A helical minibinder against Haemophilus influenzae FabZ

The starting design was a 90-residue minibinder that laid its first and third helices against a largely hydrophobic surface of FabZ, the 3-hydroxyacyl-[acyl-carrier-protein] dehydratase of Haemophilus influenzae. Nothing was measured at the bench; all structures and effects on binding were computed.

Target sequence: MSEQQPKVIESKEIMTLLPHRYPFLLVDRVLDFKEGEWLKAIKNISVNEPCFTGHFPGEPILPGVLILEALAQAMGILAFKTHELKGGELFYFAGIDEARFKRPVLPGDQMELNVQVIKKRRGITAFTGVATVNGEIACEAKLMCARR

Starting design: GGFNYFYAFTLLILLKEFIKILKGMKDKDLKKVEKLAEKVAKLSPEDINEIGRRFFEIVVLESQGSSKEIQKEVRKKLREFLKWVEKKVQ

Co-folded model of the target and the binder:
Amino acid sequence: MSEQQPKVIESKEIMTLLPHRYPFLLVDRVLDFKEGEWLKAIKNISVNEPCFTGHFPGEPILPGVLILEALAQAMGILAFKTHELKGGELFYFAGIDEARFKRPVLPGDQMELNVQVIKKRRGITAFTGVATVNGEIACEAKLMCARR
Amino acid sequence: GGFNYFYAFTLLILLKEFIKILKGMKDKDLKKVEKLAEKVAKLSPEDINEIGRRFFEIVVLESQGSSKEIQKEVRKKLREFLKWVEKKVQ
Repeated sequence: MSEQQPKVIESKEIMTLLPHRYPFLLVDRVLDFKEGEWLKAIKNISVNEPCFTGHFPGEPILPGVLILEALAQAMGILAFKTHELKGGELFYFAGIDEARFKRPVLPGDQMELNVQVIKKRRGITAFTGVATVNGEIACEAKLMCARR
Repeated sequence: GGFNYFYAFTLLILLKEFIKILKGMKDKDLKKVEKLAEKVAKLSPEDINEIGRRFFEIVVLESQGSSKEIQKEVRKKLREFLKWVEKKVQ
């Protein structure tokens, strides 16, 4: 046996892993992940996204803070799948650093959310987060979570 | 449980990043957010989702443009939101 199947997580299971709900749940599907290492997910951006409600300013653009939130949710899924949190253990989102936005994300885009562990040191885990559209970087940031 | 702390801290870290980009909201607003994280994490999932929905509406308003009128309204809504969150966790 030479090949592994991708570890897909559909939206129904994502909703058991994250407490986020409409309009703040920003991961549609996990495409694959490796525990303790990386996760790849998607968020589809439609003309009907709630952030576009009531307004067409001529160029609807997904707010950058929502791209960062989507990356944080992807990181959260990886952390929970990696650690299977037990009673009394707490994960905190500890920070975002070095955020850069390189192109807009627009209606019709599929955002690929790529998070990868950089470093694990005594209750702190650092990740790279990269959101791409058609292989082009839209956002990159350093994300951190902590345990208590 | 543990997901409530993750969710609450995610919202509050993003709120801090949002405040940093706004003119006229500075260190005292950031310190206020930092003090709220542990208290928000103890709320019910439903209450944390409501906090998220209200923050989301402010993000949407800010995304509609950079005019002085929009920025003024965003700052007003954000200060009202922070007062509301403080009352919610009391």

On the binder's first helix, Phe6, Phe9 and Ile13 covered the target strand around Phe93, while Tyr7 and Leu11 met a target loop bearing Phe24. From the third helix, binder Phe56 reached the same loop. The second helix contributed a salt bridge from Glu38 to target Arg148. Each mutant was compared with its parent, the best design up to that point.

The first mutant, Q64R, left predicted binding essentially unchanged and was not kept. On the third helix, arginine hydrogen-bonded to and rested against target His55 just as glutamine had, suggesting that either long polar side chain could serve.

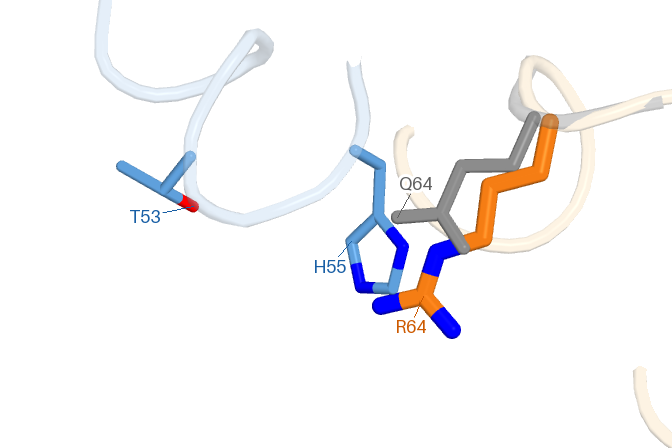
Q64R beside target Thr53 and His55, with the old side chain in gray, the new one in orange and target residues in blue. In every panel, a dashed line is a polar contact in that particular model; the discussion ignores those that don't recur across predictions.

With L14Y, predicted affinity fell. The leucine had nestled against Val65, Leu68 and Glu69 on a target helix. The mutant could not be placed reliably, but a bulky phenol ring plausibly needed more room than this site offered.

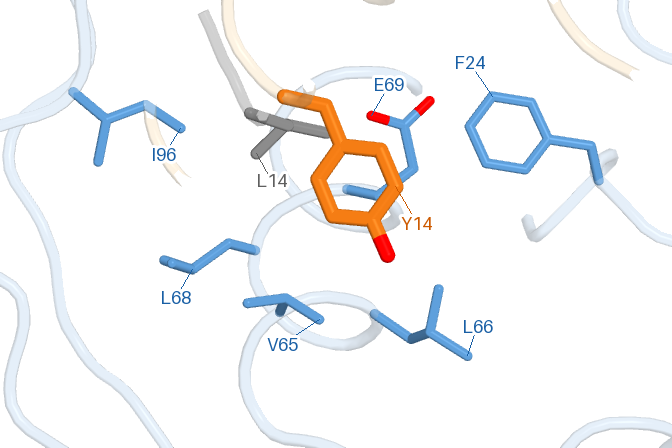
L14Y among target residues including Val65, Leu68 and Glu69.

Combining F3L with S63K made little difference to predicted binding, so the parent stayed. Binder Leu3 retained target Pro19 and Phe80 but gave up Leu17 and Leu18, while binder Lys63 kept the serine's contact with target Pro63 and added target Phe56. Both mutations may have been neutral, or their effects may have cancelled.

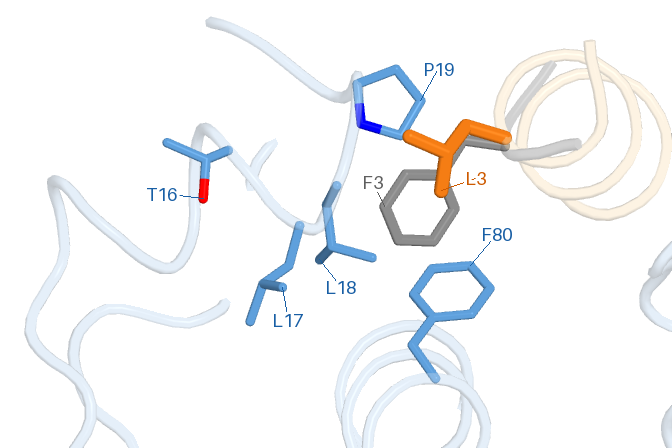
F3L with target Thr16, Leu17, Leu18, Pro19 and Phe80.

Y7S weakened predicted binding. The tyrosine ring had lain against target Pro19, His20 and Phe24, a patch that serine was probably too short to cover. No dependable structure of the mutant complex emerged.

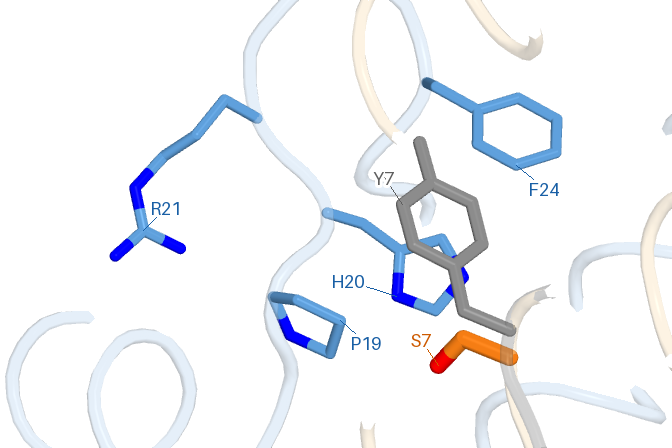
Y7S near target Pro19, His20, Arg21 and Phe24.

The double mutant N49M and F56N was inferior by the score, and its placement was uncertain. Binder Asn49 had only grazed the target, whereas binder Phe56 had sat among target Pro23, Phe24, Pro50, Cys51 and Leu66. Putting a small amide in that hydrophobic pocket was the likelier cause, although neither mutation was tried alone.

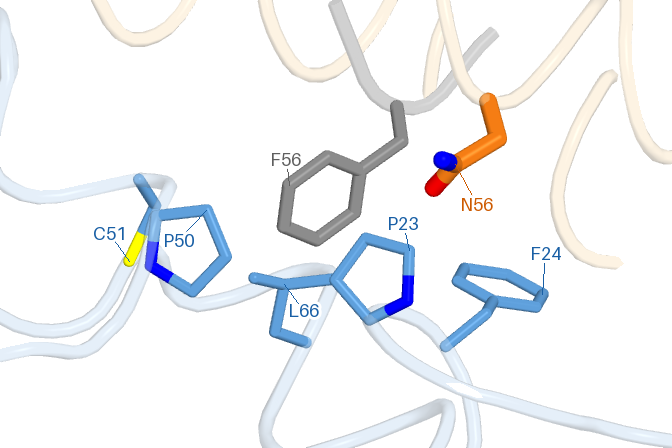
F56N amid target Pro23, Phe24, Pro50, Cys51 and Leu66.

G52A made predicted binding much stronger, and this mutant became the parent. The glycine, in the third helix, had made no lasting contact, but alanine's methyl group reached target Phe24. Alanine also favors a helix more than glycine does, so it may have both filled a gap and steadied the backbone.

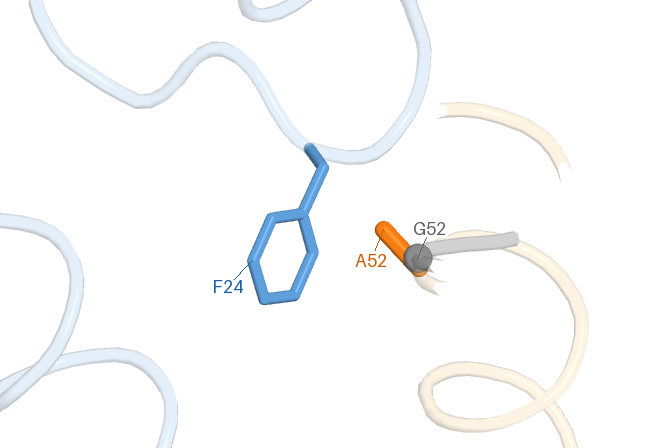
G52A next to target Phe24.

When G2S and F3Q were introduced together, predicted affinity rose, and both were carried forward. Binder Ser2, like the glycine before it, only brushed the target. Binder Gln3 lost the phenylalanine's contacts with target Leu18 and Phe91, kept Pro19 and Phe80, and hydrogen-bonded to the target backbone at Thr16 and Leu17. Elsewhere, binder Phe6 gained target Phe80, and binder Asn49 bonded to the backbone of target Tyr22. An amide suits exposed backbone, but the gain belonged to the pair.

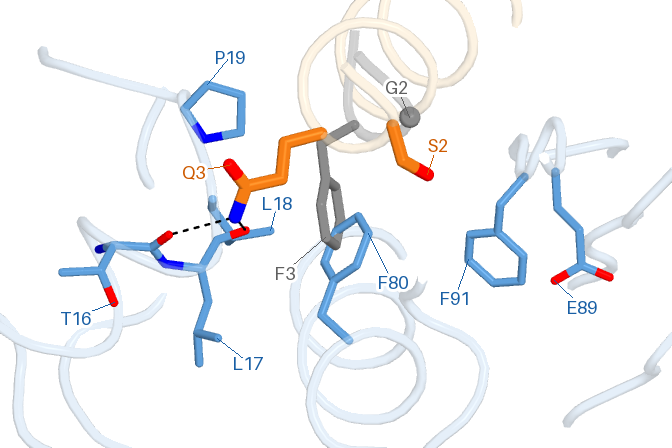
F3Q and G2S with target residues including Thr16, Leu17, Pro19, Phe80 and Phe91.

V60W sharply reduced predicted binding. The valine had touched target Cys51 from the third helix. An indole was probably too large for that spot, though the mutant gave no trustworthy arrangement to inspect.

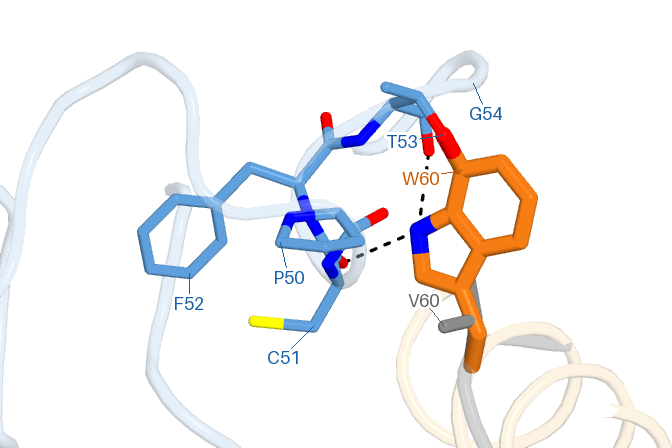
V60W beside target residues Pro50 through Gly54.

The mutant carrying G1S and Y7F was superior by the score and replaced the parent. Neither glycine nor serine at binder position 1 held on to the target. Binder Phe7 covered target Pro19, His20 and Phe24 as tyrosine had, while binder Asn49 moved its backbone hydrogen bond from target Tyr22 to Pro19 and met His20. The patch seemed to need the ring but not the hydroxyl, although a contribution from G1S could not be excluded.

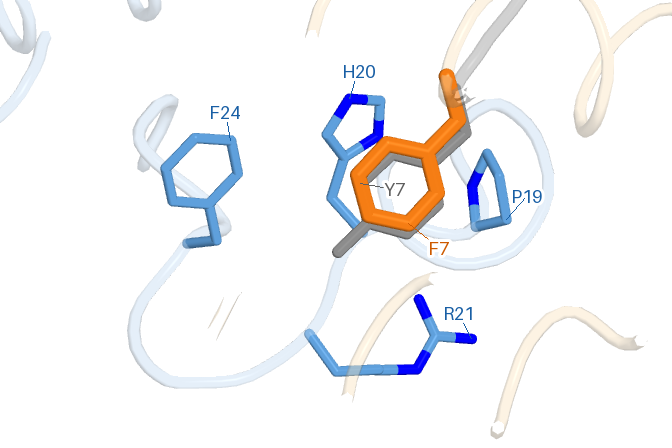
Y7F near target Pro19, His20, Arg21 and Phe24.

Predicted binding was about the same with Q64K, which was set aside. In this parent, the glutamine bonded to the backbone of target Thr53 and leaned on target Phe56; lysine lay against target His55 instead. The position again appeared tolerant of long polar residues.

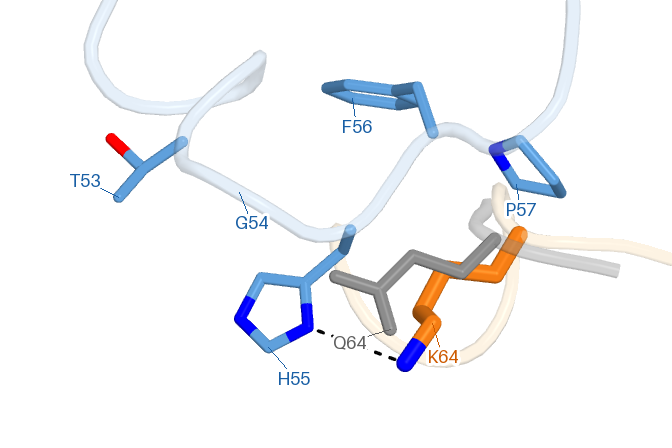
Q64K alongside target residues Thr53 through Pro57.

With R53W, predicted affinity fell steeply. Both side chains met target Pro23, but binder Asn49 lost its contact with target His20, and binder Gln64 parted from target Phe56. The rigid indole may have shifted the third helix, though these modest changes did not fully explain so large a fall.

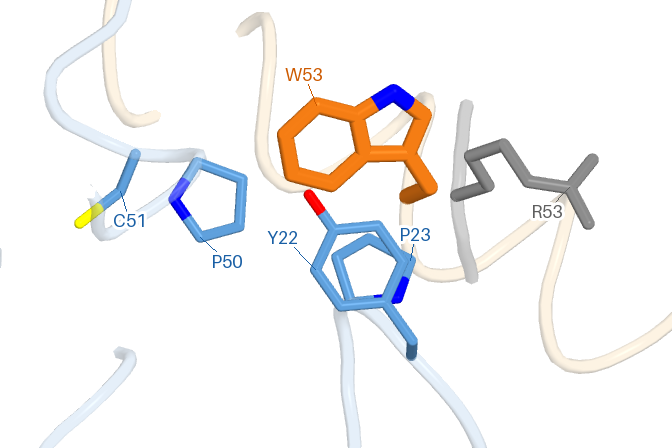
R53W with target Tyr22, Pro23, Pro50 and Cys51.

Pairing E17A with F18I reduced predicted binding. Alanine lost the glutamate's faint contact with target Ile96, and isoleucine scarcely reached target Val65, on which the phenylalanine had rested. Shortening both side chains probably loosened this part of the first helix, but their shares could not be separated.

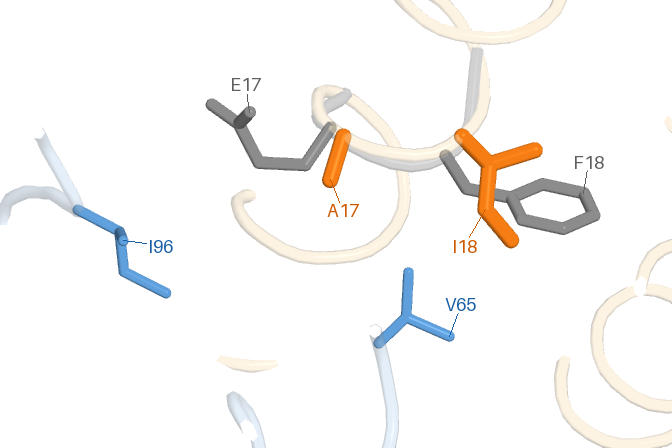
F18I and E17A near target Val65 and Ile96.

L11F and I13F together gave far weaker predicted binding. Binder position 11 lost its hold on target Phe24, and position 13 kept target Phe93 and Ile96 but left Ala94 and Gly95. A main-chain hydrogen bond between binder Phe6 and target Phe91 also disappeared. At one or both sites, a flat ring apparently fitted less well than a branched aliphatic group.

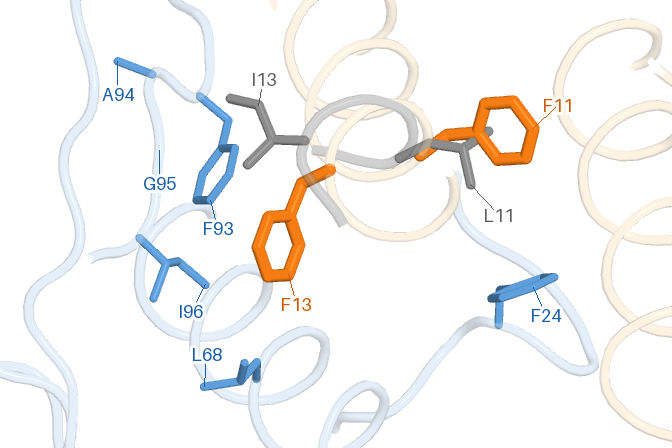
I13F and L11F with target Phe24, Leu68 and Phe93 through Ile96.

The F9I and Q64M mutant was markedly inferior by the score. Binder Ile9 still touched target Tyr92 and Phe93, while Met64 exchanged the glutamine's hold on target Thr53 and Phe56 for contact with Gly54. The binder also lost its main-chain bond to target Phe91, the contact of its Ile13 with target Ile96, and the salt bridge. These losses hinted at disturbed packing along the target strand, but either mutation could have contributed.

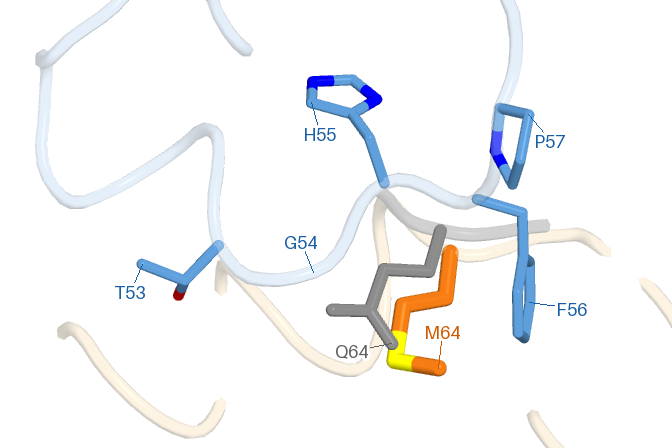
Q64M alongside target residues Thr53 through Pro57.

F7Q greatly reduced predicted binding. Glutamine still reached target Pro19 and His20 but not Phe24. Binder Phe9 also left target Phe93, and the main-chain bond to target Phe91 broke. Taken with the serine mutant, this suggested that an aromatic ring at position 7 helped seat the first helix.

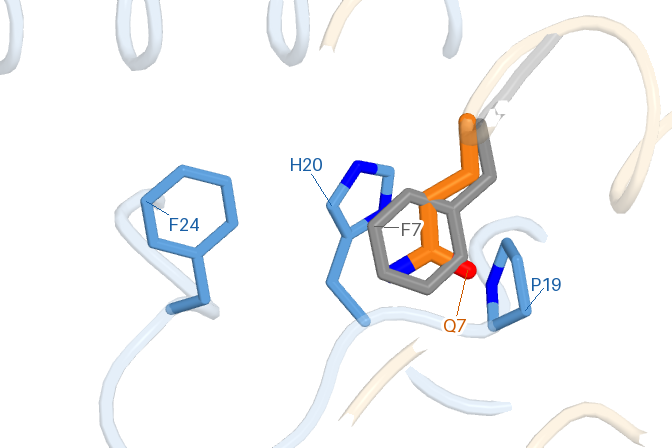
F7Q near target Pro19, His20 and Phe24.

Y5W lowered predicted affinity. Tryptophan kept the tyrosine's contact with target Leu90 but traded Tyr92 for Arg148. Binder Ser2 gained a hydrogen bond to the backbone of target Glu89, while the main-chain bond to target Phe91 was lost. The larger ring perhaps sat less comfortably along the strand.

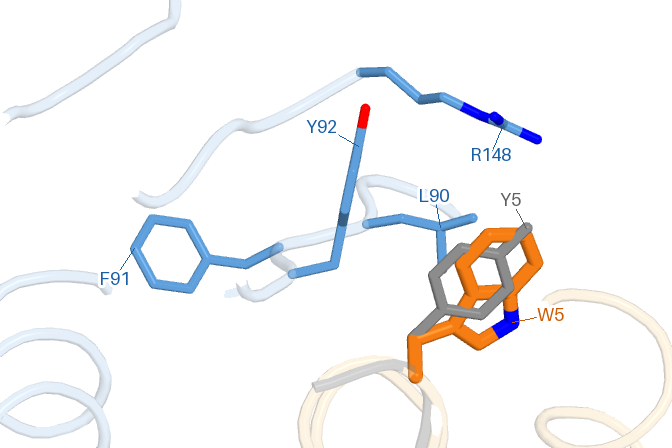
Y5W with target Leu90, Phe91, Tyr92 and Arg148.

L14V improved predicted binding and was kept. Valine touched target Val65 and Glu69 as leucine had, while binder Glu17 now reached target Leu68 and binder Phe6 met target His20. A smaller residue may have let the helix settle closer, consistent with tyrosine's poor showing here. Binder Gln64 left target Phe56, and the main-chain bond from binder Phe6 to target Phe91 vanished here too, so that bond was evidently dispensable.

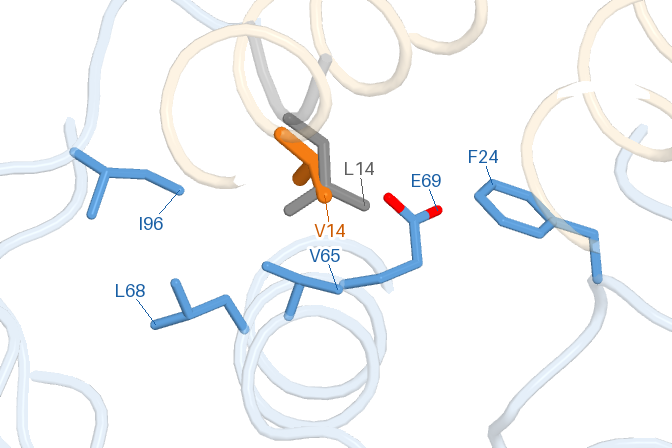
L14V among target residues including Val65, Leu68 and Glu69.

This last mutant was the best design overall, carrying G1S, G2S, F3Q, Y7F, L14V and G52A. Its predicted binding was far stronger than that of the starting design, and its interface was modelled with confidence.

Final design: SSQNYFFAFTLLIVLKEFIKILKGMKDKDLKKVEKLAEKVAKLSPEDINEIARRFFEIVVLESQGSSKEIQKEVRKKLREFLKWVEKKVQ

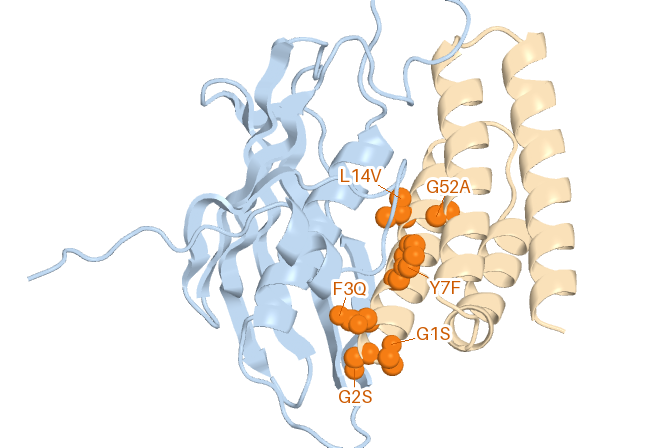
The final complex, with the target in pale blue, the binder in pale orange and side chains that differ from the start as orange spheres.

The predictions favored a closely fitted hydrophobic face with polar edges. Target Phe24 was its hub, surrounded by the binder's aromatic Phe7, Phe55 and Phe56, aliphatic Leu11 and small Ala52. Binder Tyr5, Phe6, Phe9 and Ile13 covered the target strand, and a compact valine was preferred at position 14, against the target helix. At the edges, the amides of binder Gln3 and Asn49 bonded to target backbone, while position 64 accepted glutamine, arginine or lysine.

The predictions disfavored polar replacements for the ring at binder position 7, tyrosine at 14, and tryptophan at 5, 53 or 60. Paired mutations also cautioned, less certainly, against removing the rings at 9, 18 and 56 or adding rings at 11 and 13. Overall, they favored keeping the central aromatic residues and adjusting their neighbors by as little as one carbon.